The target was the putative Fis-like DNA-binding protein from Xanthomonadaceae: MRRYLRDLDGCDADDVYEIVLREMEIPLFVEVLNHCEGNQSRAAAMLGIHRATLRKKLKEYGISA

The starting antibody Fv, numbered sequentially along each chain, was: VH: EVQLVQSGAEVKKPGASVKVSCKASGYTFIKYAIHWVRQAPGQGLEWIGYISPLFGTITYRRKFQGRVTMTADTSTSTVYMELSSLRSEDTAVYYCARAGKGGPGYFYFDYWGQGTLVTVSS VL: DVQVTQSPSSLSASVGDRVTITCRSSQSKNSYVKQLWLSWYLHKPGKAPQLLIYEASKRASGVPDRFSGSGSGTDFTLTISSLQPEDFATYYCQQYDSSTWTFGQGTKVEIK

Folding the sequences together gives this model.
């Protein structure tokens, strides 16, 4: 991460947080949903996030369970 | 405007290596992964692998593991793909393609280079 | 591993016709998750592929609204509502699944 921030000097980098977040969340949500056999309430509990938050992110990421 | 400009056509003999360049412009280079896709004569599109400068991630399709190397030069916004131990079946047009940023865009290719014909012949 | 099959392999149609192309993938690792991670490309000889549809149904910038996509999971459809002369091309679907990008074999659309 520090190397990437250094390489961003003089560049437009205003959405690095969103990019990093999506890169981590998408594979995480797929694996947890498969572990929970598609049960979004179980998956949200396992992830430590609200069920409504998970549902919103899944829709944003093109994931239907 | 986003552009991906590739190096020119190459003619190689079996056993040689080829290194194709893909220079990106019109966007923030490190924010987007670059994929390589090829099309042999009379065949469909075949995914080779990708490099993500932001995460330092490189992934090759298993078929190419050990023969392909991808590198990125952030100072010139250029990606390179080197394919070694060339065979006649490696004759193809090689494309670089940008994966979209964020959301489901990571999973599709929104801009493509013009293609580089690599011919492998005895 | 995931296999992606397009149907038909080729078709002939007249200007103004409604054309439907299907893309079916084998489901392996993500049986409890229906992804929308399928895209459609137009490819003409001597040119680079062009993105038409991403996320199963979203049109890329500058793509005419006669192109539409639908589906989820393993079954996806590209529809051209009124075929135009410039739509003669080979169409590819491409799926992402578990760090793998897989193209269908292509559908050649010929205009009568």
């Amino acid at each position: 991460m520090r190397r990437y921030l250094r390489d961003l000097d003089g560049c437009d980098a205003d959405d690095v947080y969103e990019i990093v977040l999506r890169e981590m969340e998408i594979p995480l949500f797929v694996e947890v949903l498969n572990h929970c056999e598609g049960n979004q309430s179980r998956a949200a509990a396992m992830l430590g996030i609200h069920r409504a938050t998970l549902r919103k992110k899944l829709k944003e990421y093109g994931i239907s369970a | 405007e986003v552009q991906l400009v590739q190096s020119g056509a190459e003619v190689k003999k079996p056993g040689a290596s080829v290194k194709v360049s893909c220079k990106a412009s019109g966007y923030t280079f490190i924010k987007y992964a670059i994929h390589w896709v090829r099309q042999a004569p009379g065949q469909g599109l075949e995914w080779i692998g990708y490099i993500s400068p932001l995460f330092g991630t490189i992934t090759y399709r298993r078929k190419f593991q050990g023969r392909v190397t991808m590198t990125a030069d952030t100072s010139t916004s250029t990606v390179y793909m080197e394919l070694s131990s060339l065979r006649s079946e490696d004759t193809a047009v090689y494309y670089c393609a940008r994966a979209g940023k964020g959301g489901p865009g990571y999973f599709y290719f929104d801009y493509w280079g013009q293609g580089t014909l690599v011919t492998v012949s005895s | 591993d995931v296999q992606v099959t397009q149907s038909p392999s080729s078709l002939s149609a007249s200007v103004g016709d409604r054309v439907t192309i299907t893309c079916r993938s084998s489901q392996s690792k993500n049986s409890y998750v229906k992804q929308l991670w399928l895209s459609w490309y137009l490819h003409k000889p001597g040119k680079a592929p062009q993105l038409l549809i991403y996320e199963a149904s979203k049109r890329a910038s500058g793509v005419p609204d006669r192109f539409s996509g639908s589906g989820s999971g393993t079954d996806f459809t590209l529809t051209i509502s009124s075929l135009q002369p410039e739509d003669f091309a080979t169409y590819y679907c491409q799926q992402y699944d578990s760090s793998t990008w897989t193209f269908g074999q292509g559908t050649k659309v010929e205009i009568k």

Every structure and every effect on binding here was predicted by computation, and none was measured.

## Candidate 1

We began with VL V33H, at a valine that rested against target Leu33. When this mutation was introduced, predicted binding declined, and the starting design remained our reference, the best so far. No reliable pose emerged, but histidine may have been too bulky for the spot.

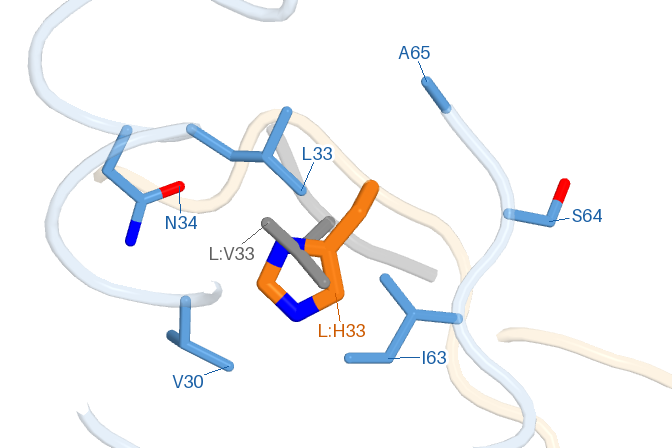
VL V33H near target Leu33 and Asn34, with the old side chain gray, the new one orange and target residues blue. Only one of the repeated predictions is pictured each time, with dashes for its possible hydrogen bonds; only those that persist from model to model count as bonds in the text.

## Candidate 2

VH Y106M replaced a tyrosine lying against target Glu23. Think of it as neutral for predicted binding, so the reference stood. Methionine leaned on target Arg22 instead, suggesting that the ring was dispensable.

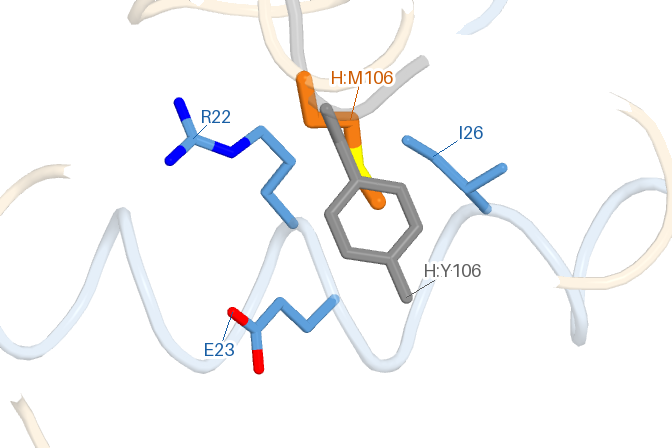
VH Y106M beside target Arg22, Glu23 and Ile26.

## Candidate 3

VH G103Q added a side chain where glycine grazed target Arg22, Ile26 and Tyr61. If you made this mutation, predicted binding stayed put, as did the reference. Glutamine only brushed target Glu18 and Arg22, probably too lightly to matter.

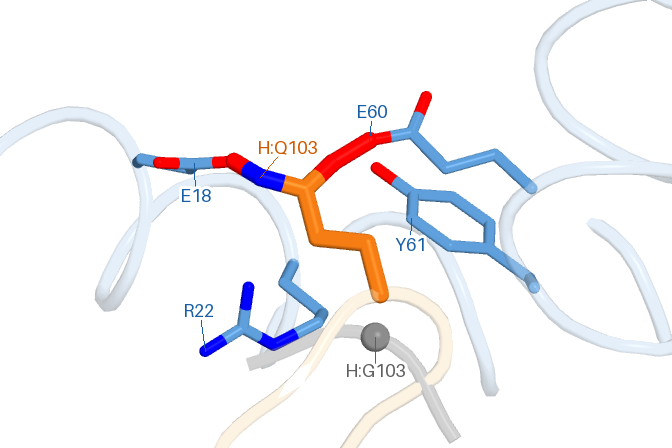
VH G103Q near target Glu18 and Arg22.

## Candidate 4

Next came VH F55Y with VL N30D. The phenylalanine had contacted target Ile19, Val20 and Glu23, its backbone hydrogen-bonding to target Tyr4, while the asparagine skimmed target Asn34. Here was a binder predicted to underperform the reference, and it was dropped. It could not be placed reliably. Burying a hydroxyl might have been costly, but so might the new charge.

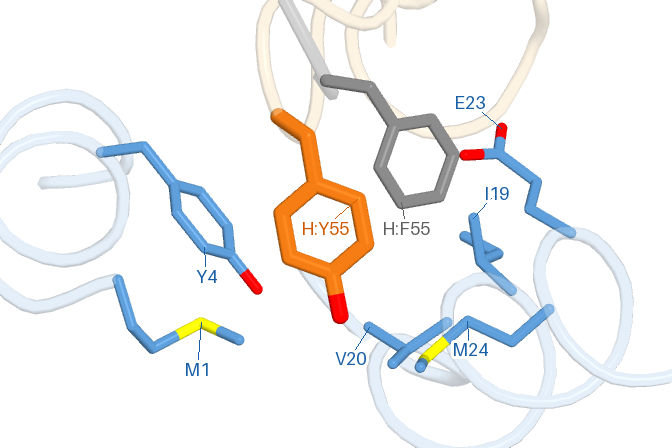
VH F55Y among target Tyr4, Ile19, Val20 and Glu23.

## Candidate 5

VH G103R revisited that lightly touching glycine, alongside VL W37Q. The tryptophan had covered target Ile26, Val30 and Ile63 and hydrogen-bonded to the target backbone at Tyr61 and Gly62. When both went in, predicted binding held steady, and neither was kept.

Arginine found no lasting partner, and glutamine hardly reached the target. But the pose shifted, and new contacts, including a hydrogen bond from VH Ser52 to target Glu23, may have compensated.

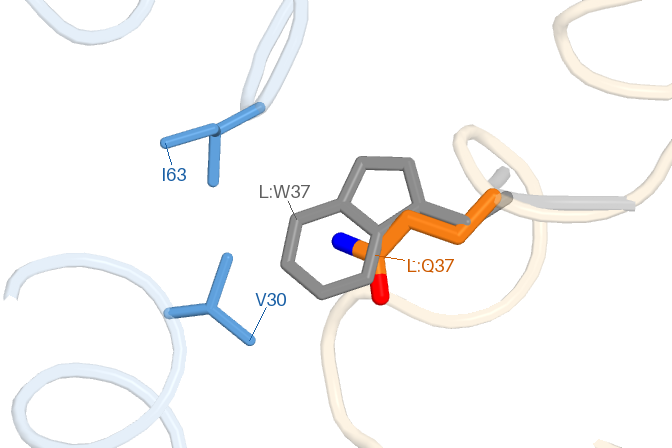
VL W37Q near target Val30 and Ile63, with the old binder laid onto the new pose.

## Candidate 6

VL Y32R exchanged a tyrosine that sat against target Asn34 and Glu37. Think of this one as a predicted downgrade, which was discarded. You might have expected a salt bridge to that glutamate, but no dependable pose appeared. Perhaps the site preferred a flat ring.

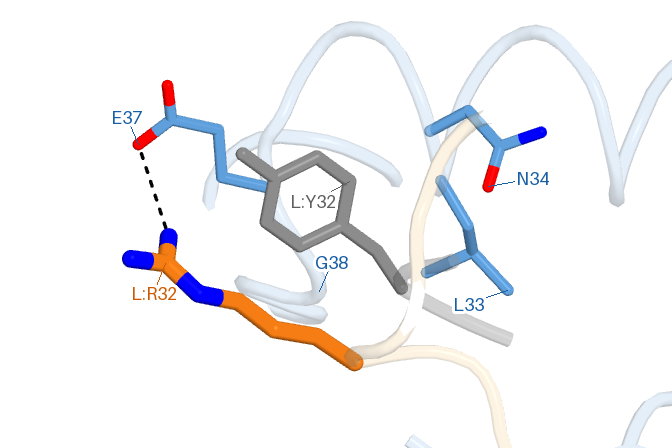
VL Y32R beside target Asn34 and Glu37.

## Candidate 7

In CDR-L3, VL S98L replaced a serine with no stable target contact. If you made this swap, predicted binding went up, giving us a new reference. Leucine reached target Val30, and covering that hydrophobic side chain plausibly explained the gain. Meanwhile VH Pro104 met target Glu23, and VH Phe107 left target Ile26.

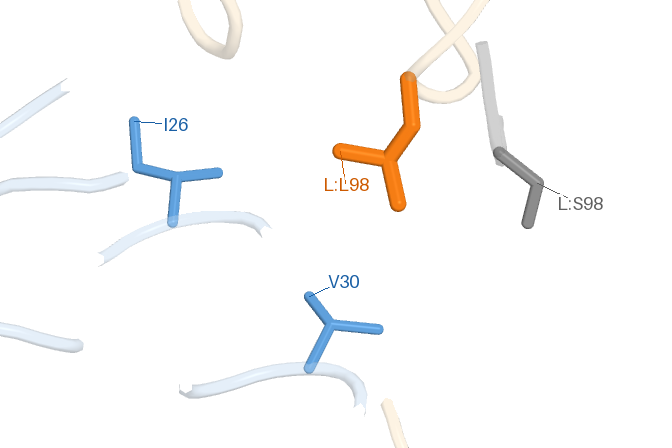
VL S98L near target Ile26 and Val30.

## Candidate 8

VL V33E, L36H and W37D all fell in CDR-L1. Valine had touched target Leu33, leucine had paired backbones with target Gly62, and tryptophan had engaged target Ile26, Ile63 and the Tyr61 backbone. This binder fell far below the reference in predicted binding and was dropped. With no trustworthy pose, we could only suspect that two carboxylates suited this hydrophobic patch poorly.

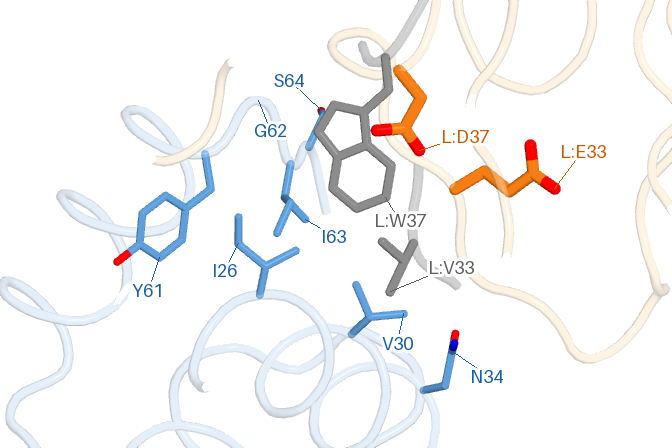
VL W37D and V33E laid onto the earlier pose, near target Ile26, Val30 and Ile63.

## Candidate 9

VH G56Y, K101D and G102S came together. In the reference, VH Gly56 had no persistent partner, while VH Lys101 grazed target Arg22 and the VH Gly102 backbone hydrogen-bonded to it. When all three were introduced, predicted binding held level, and the reference stayed. Tyrosine met target Tyr4 while the other two positions disengaged, so gains and losses may have cancelled.

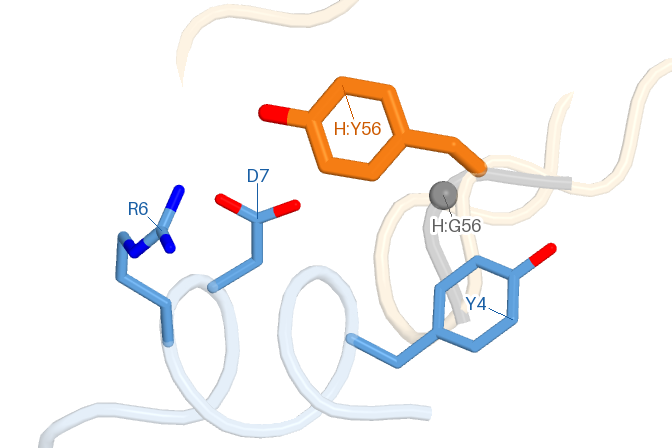
VH G56Y near target Tyr4, Arg6 and Asp7.

## Candidate 10

VL Y32H replaced the tyrosine that now touched target Glu37 and hydrogen-bonded through its backbone to target Asn34. Think of it as an even trade in predicted binding, and it was not adopted. Histidine preserved both interactions and also lay against that asparagine, suggesting that a ring could serve where arginine had not.

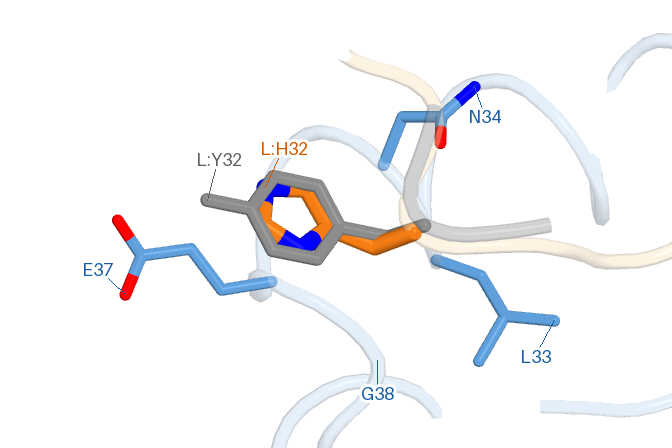
VL Y32H beside target Asn34 and Glu37.

## Candidate 11

VL N30Y and L36E changed an asparagine without a steady partner and the leucine that paired backbones with target Gly62. If you made both, predicted binding rose, and this became the reference.

Tyrosine lay along the target helix at Val30, Glu31 and Asn34, hydrogen-bonding to Glu31, and the VL Ser31 backbone gained a bond to target Asn34. VL Glu36 simply kept leucine's contacts. Tyrosine thus looked the likelier contributor, though neither mutation was tested alone.

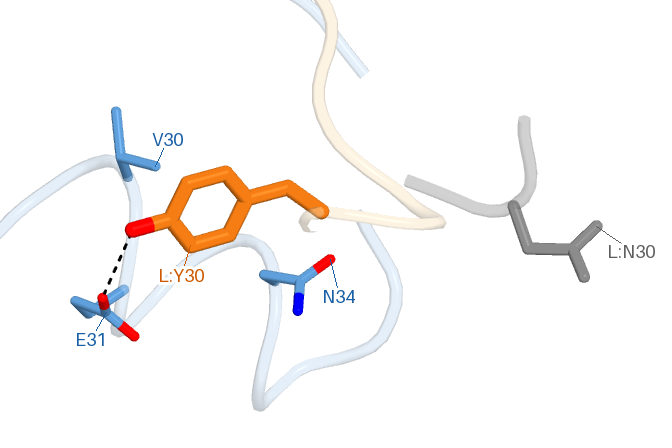
VL N30Y near target Val30, Glu31 and Asn34, with the old binder laid onto the new pose.

## Candidate 12

VH F55L changed the ring contacting target Ile19, Val20 and Glu23, while VL Y30N and E36L reverted the residues on the target's helix and Gly62. Here was a binder that trailed the reference in predicted binding and was set aside. VH Leu55 retained only target Glu23, and VL Asn30 lost the helix. The reversions alone might have explained the decline, so the cost of VH F55L remained uncertain.

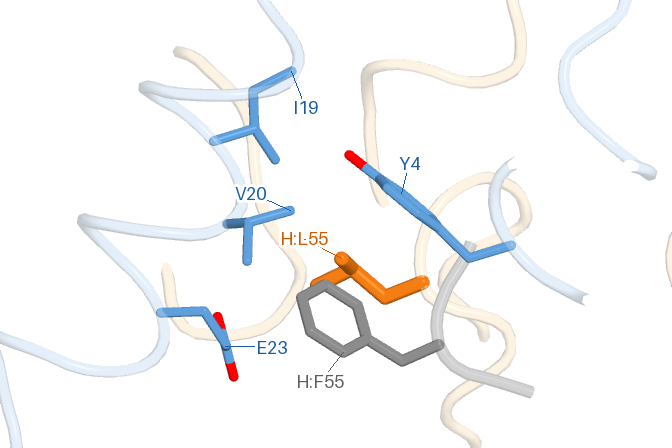
VH F55L near target Ile19, Val20 and Glu23.

## Candidate 13

VH K101P replaced a lysine now resting on target Arg22, and VL Y30N removed the tyrosine on target Val30, Glu31 and Asn34. When these were introduced, predicted binding declined steeply, and the reference stood. Neither new residue held a contact, and VH Lys31 lost a salt bridge to target Asp14. Proline may have compounded the missing tyrosine by distorting CDR-H3.

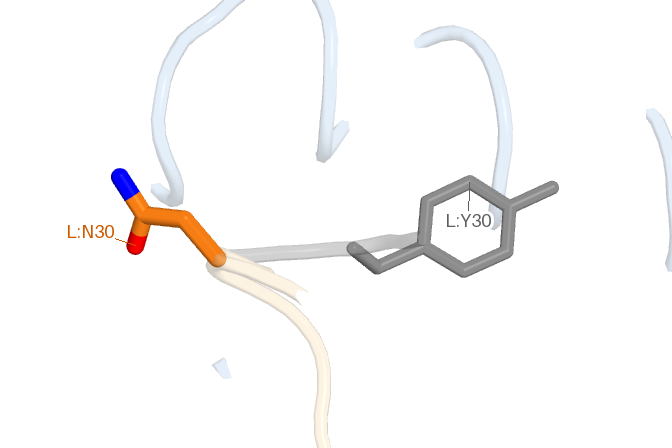
VL Y30N, with the old binder laid onto the new pose and no target residue close enough to draw.

## Candidate 14

VH L54F changed a leucine against target Tyr4 and Ile19, and VL V33T a valine against target Leu33 and Asn34. Think of the pair as neutral in the prediction, leaving the reference unchanged. Phenylalanine kept leucine's partners, while threonine touched target Leu33 and Ile63 and hydrogen-bonded to target Asn34. Its valine-like shape probably helped it fit.

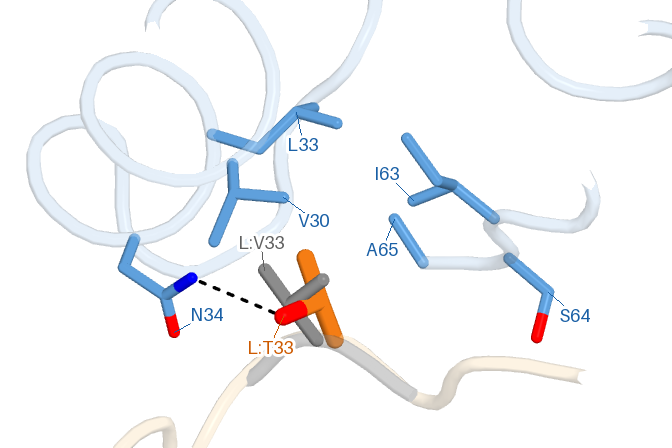
VL V33T among target Leu33, Asn34 and Ile63.

## Candidate 15

VH T28S and K31R accompanied VH L54F, at the leucine on target Tyr4 and Ile19. Threonine had skimmed target Cys11 and Asp12. Lysine had formed salt bridges with target Asp14 and Asp15, also engaging the target's Ile19 and Asp12 backbone. This binder matched the reference in predicted binding and did not replace it.

Arginine kept only the bonds to target Asp12 and Asp15, serine brushed target Cys11, and phenylalanine touched target Ile19 and Val20. The contacts did not explain why the losses cost so little.

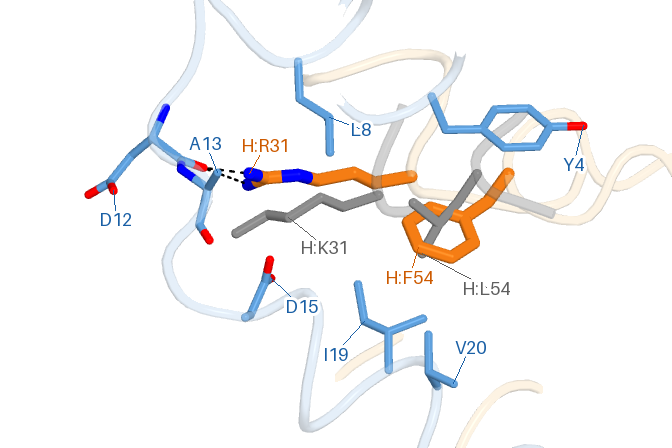
VH K31R and L54F near target Asp12, Asp15, Ile19 and Val20.

## Candidate 16

VH Y106S came with VL S31M and Q35F. Tyrosine had rested on target Arg22, serine's backbone had bonded to target Asn34, and glutamine had grazed target Val30 and Gly62. If you made all three, predicted binding went up, and they entered the reference.

VL Phe35 settled on target Val30 as VL Trp37 gave up that contact. VL Met31 kept the backbone bond, and VH Ser106 disengaged. Better hydrophobic packing was a plausible cause, though no mutation was isolated.

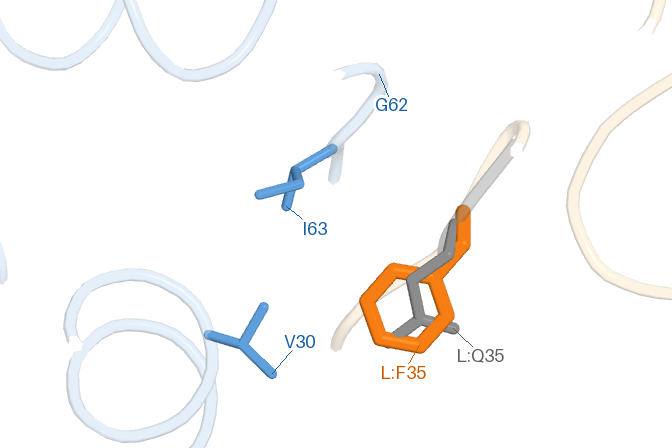
VL Q35F near target Val30, Gly62 and Ile63.

## Candidate 17

VH Y32G and F107I replaced a tyrosine with no lasting contact and a phenylalanine against target Arg22 and Ile26. Here was a binder predicted to equal the reference, which stayed. Neither new residue engaged the target, but VH Pro104 reached target Pro27, perhaps offsetting the loss.

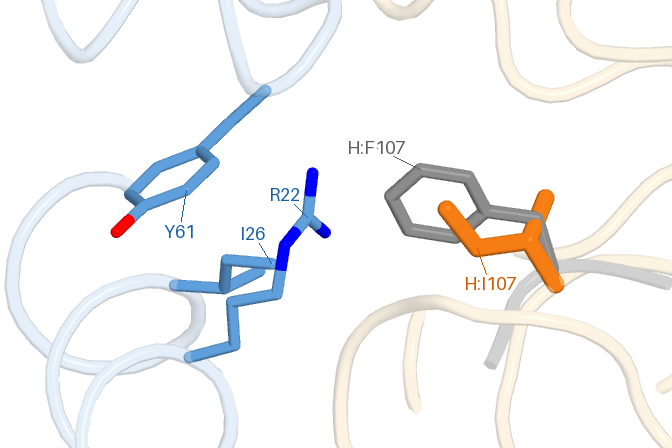
VH F107I near target Arg22, Ile26 and Tyr61.

## The resulting design

Candidate 16 was the best overall, predicted to bind far better than the start. It carried VH Y106S and VL N30Y, S31M, Q35F, L36E and S98L.

Its sequence was: VH: EVQLVQSGAEVKKPGASVKVSCKASGYTFIKYAIHWVRQAPGQGLEWIGYISPLFGTITYRRKFQGRVTMTADTSTSTVYMELSSLRSEDTAVYYCARAGKGGPGSFYFDYWGQGTLVTVSS VL: DVQVTQSPSSLSASVGDRVTITCRSSQSKYMYVKFEWLSWYLHKPGKAPQLLIYEASKRASGVPDRFSGSGSGTDFTLTISSLQPEDFATYYCQQYDLSTWTFGQGTKVEIK

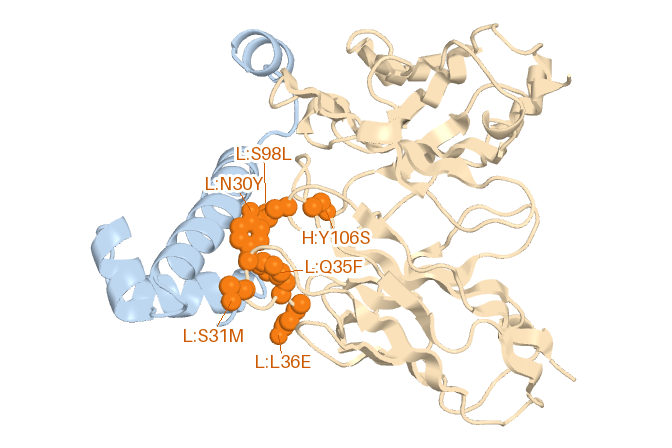
The final complex, with the target pale blue, the binder pale orange and side chains that differ from the start as orange spheres.

So what did this target want? The predictions favored hydrophobic and aromatic side chains around target Val30: leucine at VL 98, tyrosine at VL 30 and phenylalanine at VL 35. Only the leucine was tested alone. Nearby, they favored a ring at VL 32 and a small branched residue at VL 33. VL 31, 34 and 36 hydrogen-bonded through their backbones, while VL Trp37 covered target Ile26 and Ile63, although glutamine was tolerated there in a shifted pose.

In VH, the modelled interface rested on hydrophobic residues at 30, 54 and 55, around target Tyr4, Leu8, Ile19 and Val20, and on a positive charge at 31 facing target Asp15. VH 103, 106 and 107 were more forgiving.

The predictions argued directly against arginine at VL 32 and histidine at VL 33. Less certainly, because these mutations came in combinations, they disfavored acids at VL 33 and 37, proline at VH 101, and giving up VH Phe55 or VL Tyr30.